The target is a BON domain-containing protein from Actinomycetes.

Target sequence: MLDALPVTDIGKPYKLTLRADATRRAIAEALAPFNGVTVDAVIEDGTVVAIVTLMSEVDKTRVTATLSRYTVPFRLTFQGNS

Starting nanobody, numbered sequentially along the chain: QVQLQESGGGLVQPGGSLRLSCAASGDISNIYAMGWYRQAPGHQRELVAVKYINGVTKYTESVKGRFTISRDNARKMVYLQMNSLKPEDTAVYYCNARDGLYSGFGTEEYNYWGQGTQVTVSS

Here is the predicted structure of the unmutated complex.
């Protein structure tokens, strides 16, 4: 049938993948004013968790405040002490 | 920093019930999930139950229908109600909290753990 659709009946993994992408885009839009912020999303234990990467701790408080409007779980990570 | 303190473990007969409590203190503003793990001697620590801030819960298969995780955000508490206990549930139970802040600074181990509470199910 369709190899591009791993679950044809809109099963749970397929719906979560769509939700993860939608979450990533919504969070990226909300954080667009911040320089150097990137957003990804992963599936963890059956739910979407946003992964927000900052260039600097300077932005931490403002980003956290912005994200507090959402009920989606998120992690903040920091680019590079490597 | 987050500190976790478990209580409610003990000795119980098969078929009995226990309620574990975990009190969180410190800055929990970035904790996105809290849960319970257990470890029996000679075994790896395994997930028992986890509850995410969006309400999603997950249980390991062997406890579904018998255990219930709940959370009281105002009191910074998470609970595990354990019913119909079996000898196979004997383990040290650990409270766990996953912190989303600073998780990228060198490790994914900004997971906080309590010191554990013993649950023994035996005649």

All structures and binding outcomes here are computed predictions, and none has been measured in an experiment.

The first variant is Y52F in the nanobody's CDR2, and it is superior to the starting design by the score. Tyr52 hydrogen-bonds to the target's Glu44 and Asp45 while packing against them and against Thr47 and Pro73. Phe52 gives up the hydrogen bonds but keeps the packing. The ring seems to be what matters, and the hydroxyl may not repay the cost of shedding its water. This variant becomes the incumbent.

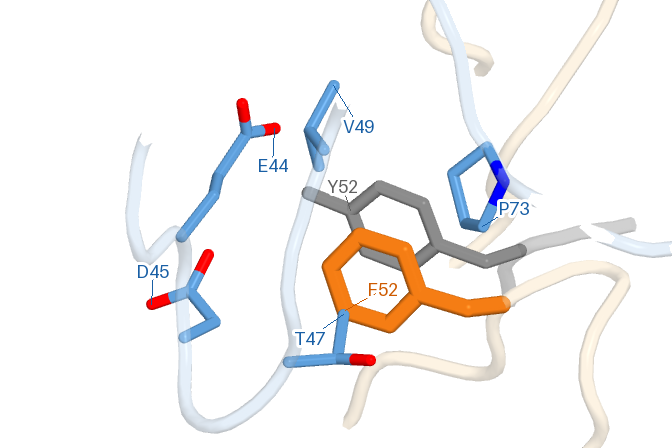
Y52F beside target Glu44, Asp45, Thr47 and Pro73, with the old side chain in gray, the new one in orange and target residues in blue. Each close-up shows one of several predicted models, with close polar atoms joined by dashes; the text goes by what most predictions agree on, which may be fewer bonds.

Next door, I53T sends computed binding far down. Ile53 rests on Val72 and Pro73, a nonpolar patch in a target loop, and with threonine the model cannot place the nanobody confidently. A shorter, more polar side chain is probably a poor cover for that patch.

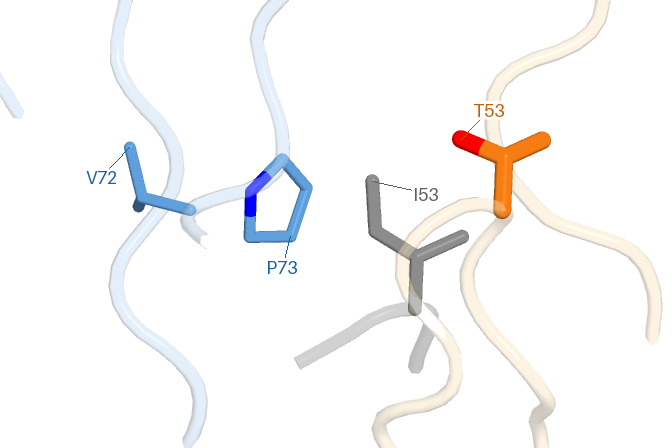
I53T with target Val72 and Pro73.

N30T, in CDR1, is predicted to be very damaging. Asn30 only grazes Thr64 on a target helix, yet the variant has no reliable binding pose. So faint a contact does not explain the loss, though threonine's branch near the backbone might disturb the shape of CDR1.

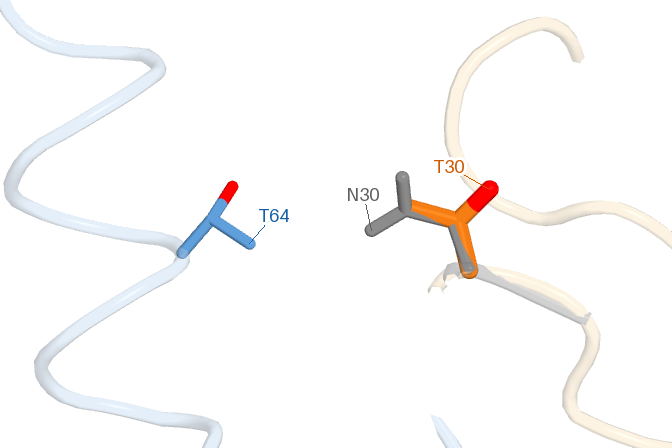
N30T overlaid on the earlier pose, near target Thr64.

With I53V, predicted affinity is much lower than the incumbent's. Valine is still nonpolar and just one carbon smaller, but no convincing complex forms in the model. Polarity therefore seems unlikely to be the whole problem with threonine: covering the target's Val72 and Pro73 may take isoleucine's full reach.

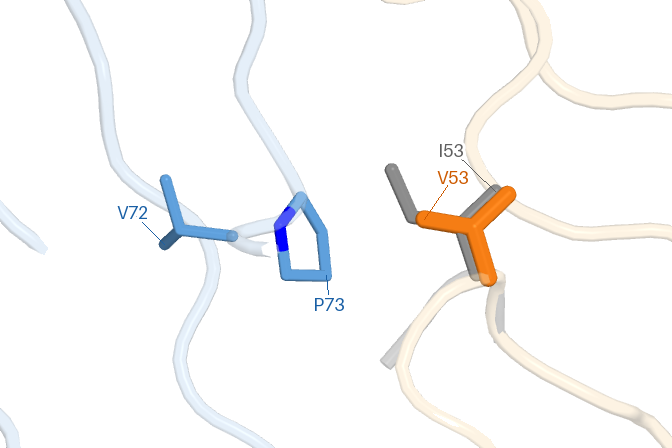
I53V overlaid on the earlier pose, with target Val72 and Pro73.

Combining N30Y with F105D in CDR3 makes computed binding go up. Where Asn30 hardly reaches the target, Tyr30 lies against Lys60 and Thr64 on the helix and Leu76 on a strand. Phe105 only brushes target Phe78, and Asp105 has no persistent contact, while the nanobody's Leu101 now packs against Phe78. The extra surface covered by tyrosine is a plausible reason for the gain, but the substitutions cannot be credited separately. Both pass into the new incumbent.

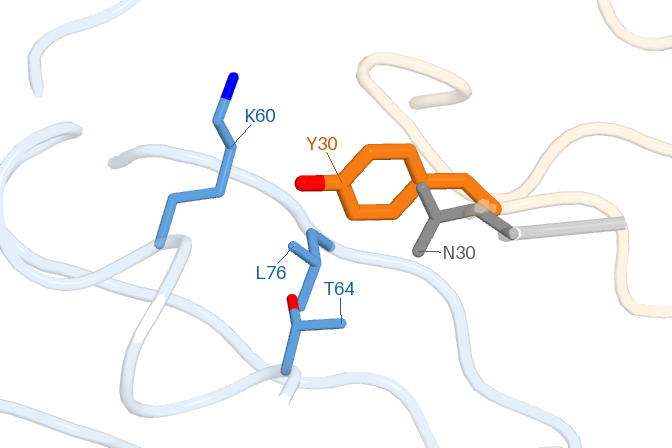
N30Y with target Lys60, Thr64 and Leu76.

The K58E variant is far inferior by the score. In the incumbent, Lys58 sits against the target's Asp45 and forms a salt bridge with it, whereas the glutamate variant has no dependable pose. Reversing the charge likely turns attraction into repulsion at the acidic patch formed by target Glu44 and Asp45.

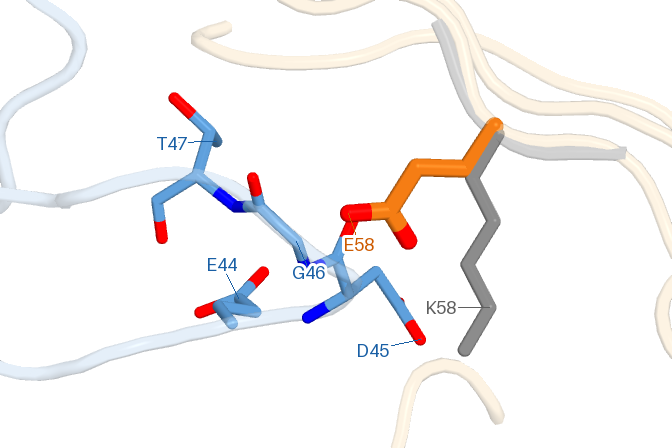
K58E overlaid on the earlier pose, near target Glu44, Asp45, Gly46 and Thr47.

Y32I in CDR1 together with V56Y in CDR2 is predicted to be highly damaging. Tyr32 hydrogen-bonds to target Glu44 and Arg75 and also packs on Val49 and Pro73, while Val56 touches Thr47. The variant's placement is uncertain. Isoleucine has neither tyrosine's flat ring nor its hydroxyl, and a tyrosine at 56 could be too bulky, so either change may be responsible.

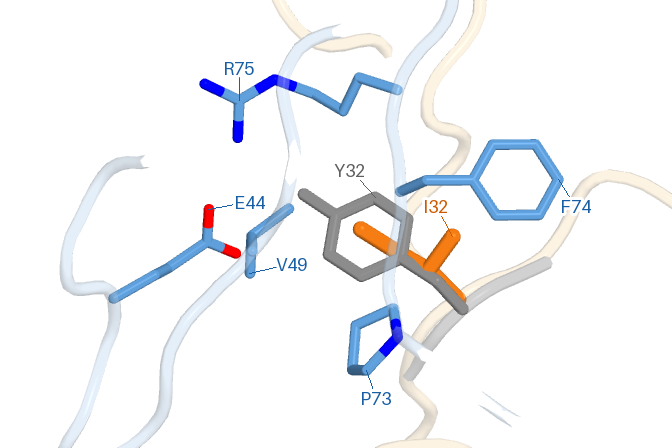
Y32I overlaid on the earlier pose, with target Glu44, Val49, Pro73 and Arg75.

E109P, in CDR3, is predicted to be advantageous. Glu109 has no lasting contact, but Pro109 packs against the target's Arg75. Nearby parts of the loop also engage the target strand, with new backbone hydrogen bonds from the nanobody's Gly104 to Thr77 and from its Gly106 and Thr107 to Arg75. Proline restricts the backbone, so it may hold CDR3 in a shape that fits this strand, and removing a negative charge near target Glu44 could help too. This is now the incumbent.

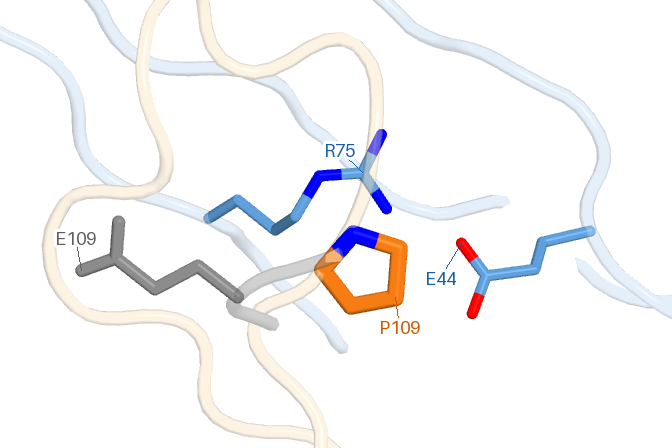
E109P with target Glu44 and Arg75, the old binder overlaid on the new pose.

When Y30L, I53T and Y102A are made together, predicted affinity is much lower. Leu30 touches target Lys60 in place of tyrosine's contacts with Thr64 and Leu76, Thr53 loses hold of Val72 and Pro73, and position 102 has no steady contact either way. The nanobody's Leu101 gains a backbone hydrogen bond to Leu76, but its Lys58 loses the salt bridge, and Gly104 and Gly106 lose their bonds to the strand. Given its earlier result, I53T is the leading suspect.

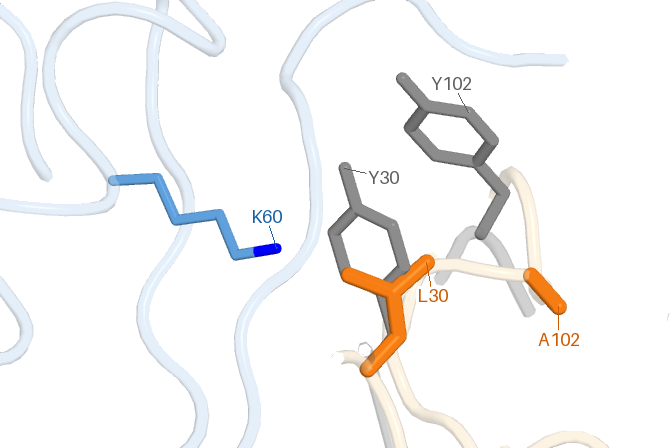
Y30L and Y102A with target Lys60, the old binder overlaid on the new pose.

I53T alone, made on this same incumbent, again takes computed binding sharply down. Thr53 leaves target Val72 and Pro73, and the whole nanobody shifts. Its Tyr32 comes off Val49 and Pro73, its Tyr30 trades Thr64 for Phe78, and its Leu47 and Phe52 pick up contacts with Asp45 and Val49 respectively. Ile53 thus appears to keep the surrounding residues in register, and losing it could be enough to account for the previous result.

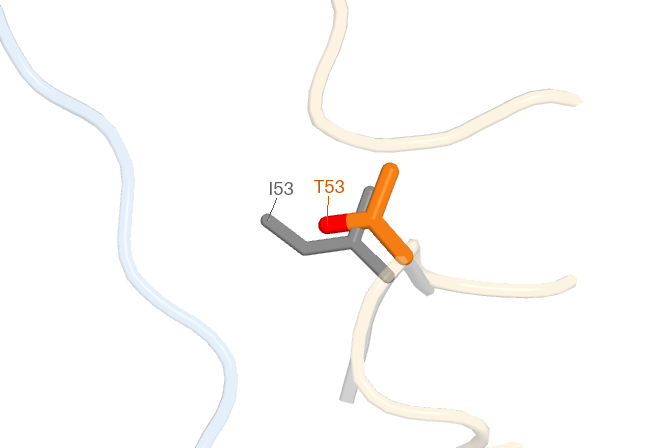
I53T with the old binder overlaid on the new pose and no target residue close enough to be drawn.

T107A in CDR3 is far inferior to the incumbent by the score. Thr107 makes a backbone hydrogen bond to target Arg75, which Ala107 scarcely touches. Alanine has the same backbone atoms, so the effect is presumably indirect, with the threonine side chain helping the loop present its backbone to the target.

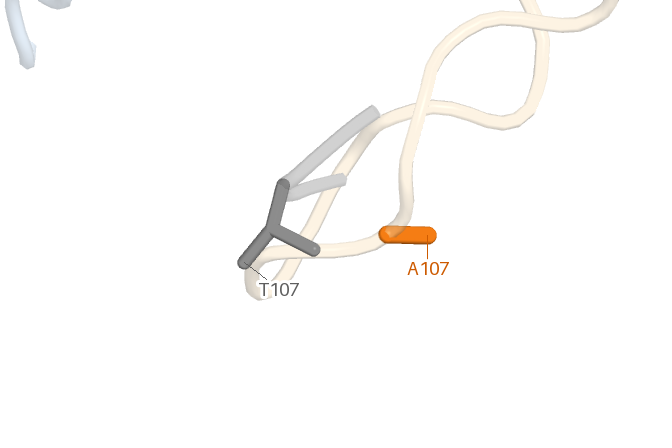
T107A with the old binder overlaid on the new pose and no target residue within drawing range.

A variant carrying F52V, G100R and Y102F has much lower predicted affinity, and the model settles on no clear pose. Valine removes the ring that covers target Glu44, Asp45, Thr47 and Pro73. Arginine adds a long side chain where Gly100 pairs its backbone with target Leu76, which may crowd that close approach. Tyr102 has no regular contact to lose, making the other substitutions likelier causes, though none is isolated here.

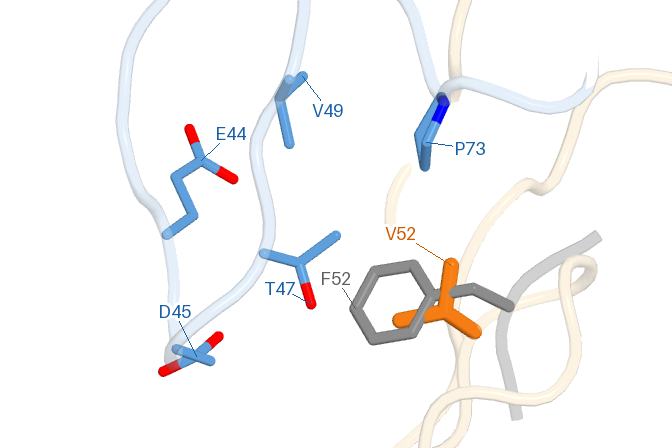
F52V with target Glu44, Asp45, Thr47 and Pro73.

Y30L, Y102A and Y110D together are superior by the score. Leu30 packs on target Phe74 instead of Thr64 and Leu76. Unlike the tyrosine it replaces, Ala102 forms a backbone-to-backbone hydrogen bond with target Leu76 and packs against Thr77. Position 110 makes no steady contact before or after, and the nanobody's Ile53 loses Val72 but keeps Pro73.

A small residue at 102 may let CDR3 lie closer to the strand. Y30L and Y102A appeared earlier alongside I53T, without these contacts, so their effect seems to depend on context, whether that means keeping Ile53, adding Asp110 or both. All three substitutions enter the incumbent.

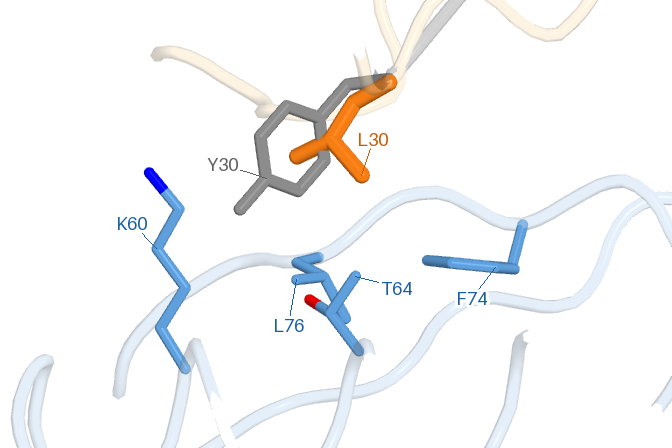
Y30L with target Lys60, Thr64, Phe74 and Leu76.

Pairing V50K in CDR2 with P109W drives computed binding far down. In the incumbent, Val50 packs on target Asp45 and Pro109 now sits against Glu44, but the variant cannot be placed with confidence. Lysine might look attractive beside an aspartate, yet it may not fit the space valine occupies. Tryptophan adds bulk and removes proline's backbone restraint, so it could equally be the cause.

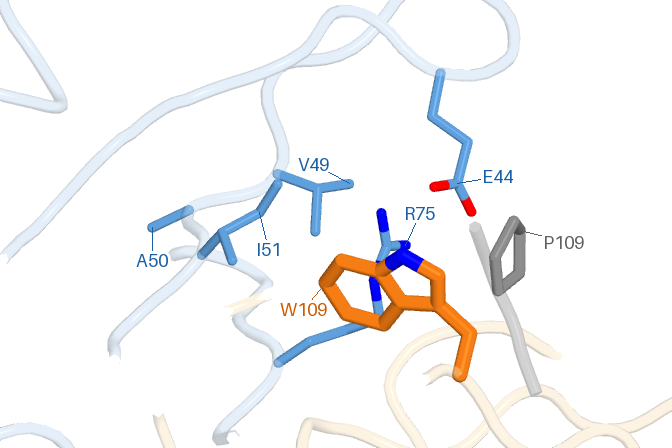
P109W overlaid on the earlier pose, near target Glu44, Val49, Ile51 and Arg75.

F52L is predicted to be strongly damaging. The contacts of Phe52 with target Glu44, Asp45, Thr47 and Pro73 give way to an uncertain pose. Since tyrosine and phenylalanine both support the modelled complex and leucine does not, this site seems to need a broad, flat ring, beyond simple hydrophobicity.

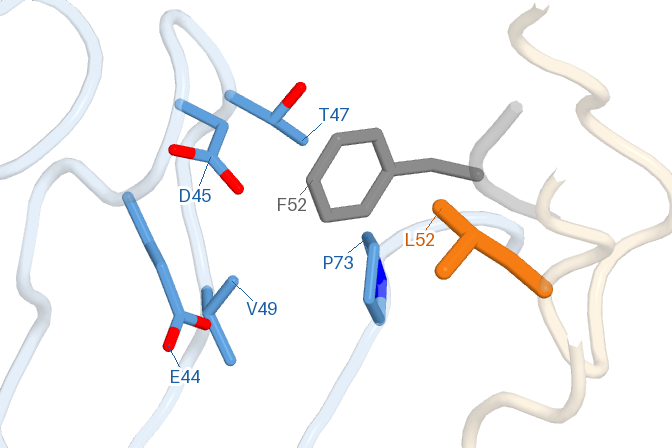
F52L with target Glu44, Asp45, Thr47 and Pro73.

With Y32H, S103G and T107A combined, predicted affinity is far lower and no trustworthy pose emerges. Histidine is smaller than Tyr32 and may not span target Glu44, Val49, Pro73 and Arg75. Ser103 has only a glancing contact with target Asn81, while Thr107 supplies a backbone bond to Arg75. Because T107A is already very damaging by itself in an earlier prediction, this variant says little about the other substitutions.

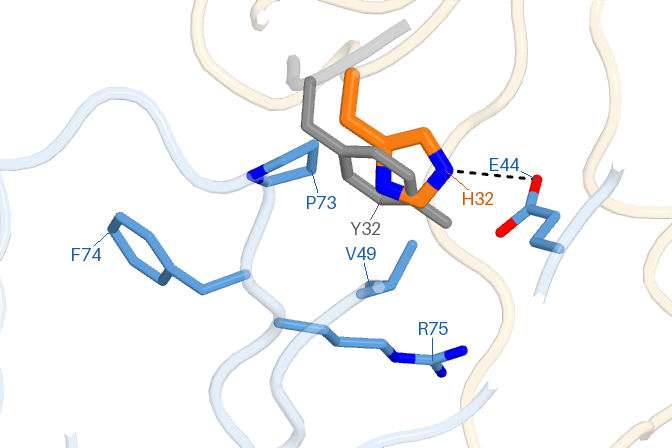
Y32H with target Glu44, Val49, Pro73 and Arg75.

The D105Y variant is inferior by the score. Asp105 only skims target Ile51, Thr77 and Asn81. Tyr105 packs against the target's Gln79 and Gly80, but the neighboring Gly106 loses its backbone hydrogen bond to Arg75. The ring may pull CDR3 toward a peripheral contact at the expense of a more useful one.

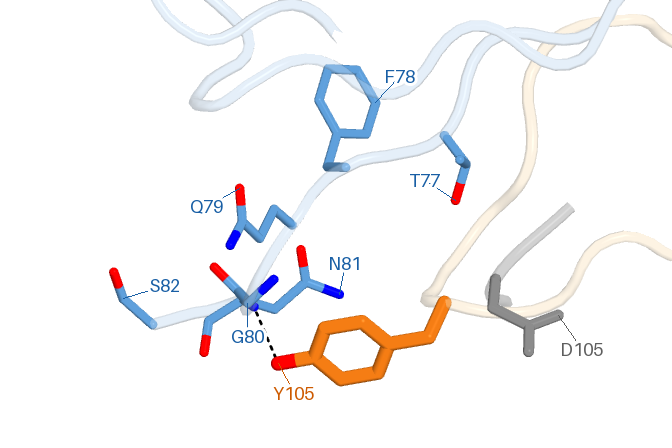
D105Y beside the target stretch from Thr77 to Ser82.

G100D with G104L lowers computed binding greatly and leaves the pose unresolved. In the incumbent, these CDR3 glycines make backbone hydrogen bonds to target Leu76 and Thr77 respectively. Glycine permits close approach and backbone angles that other residues resist, so a side chain at either position could disrupt the fit.

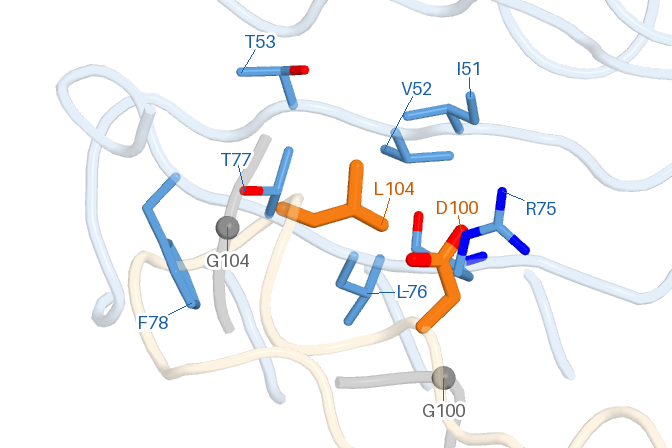
G100D and G104L overlaid on the earlier pose, near target Ile51, Arg75, Leu76, Thr77 and Phe78.

The best design overall is the incumbent formed by Y30L, Y102A and Y110D. Relative to the start it carries N30L, Y52F, Y102A, F105D, E109P and Y110D. Its predicted affinity is much higher, and its interface is modelled with confidence.

Final sequence: QVQLQESGGGLVQPGGSLRLSCAASGDISLIYAMGWYRQAPGHQRELVAVKFINGVTKYTESVKGRFTISRDNARKMVYLQMNSLKPEDTAVYYCNARDGLASGDGTEPDNYWGQGTQVTVSS

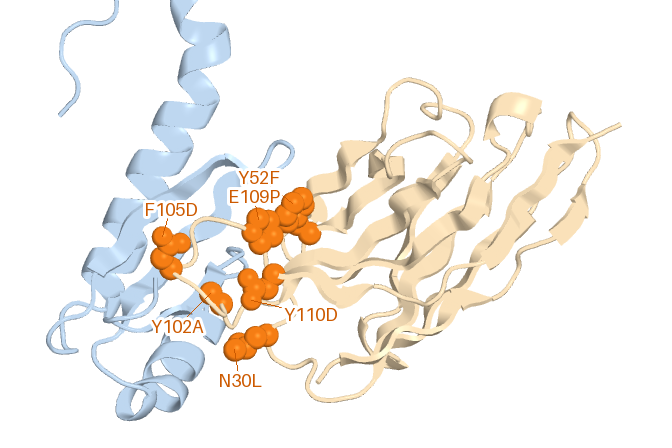
The whole final complex, with the target in pale blue, the nanobody in pale orange and the side chains that differ from the start as orange spheres.

For this target, the predictions favor a nanobody that covers the surface around Pro73 with well-fitting side chains. That means an aromatic ring at nanobody position 52, preferably phenylalanine, and isoleucine at 53. Tyr32 also looks worth keeping for its packing and its hydrogen bonds to target Glu44 and Arg75, although it is never changed alone. The acidic Glu44 and Asp45 are matched by positive charge from the nanobody's Lys58 and Arg98, of which only Lys58 is tested. Val50, Asn54 and Val56 complete the CDR2 contacts.

The predictions also favor a CDR3 whose backbone can hydrogen-bond along the target strand from Arg75 to Thr77. The best design does this with glycines at 100, 104 and 106, alanine at 102 and threonine at 107, apparently helped by proline at 109, while its Leu101 packs on target Lys60 and Phe78. At nanobody position 30, tyrosine and leucine each find a surface to pack against, though both are tested only in combinations.

The changes to avoid, going by the predictions, are shortening Ile53, replacing the ring at 52 with an aliphatic side chain, reversing the charge at 58, and putting threonine at 30 or alanine at 107. Adding side chains at Gly100 or Gly104 looks risky, and tyrosine at 105 is disfavored: its extra packing comes with the loss of a backbone bond to the target strand.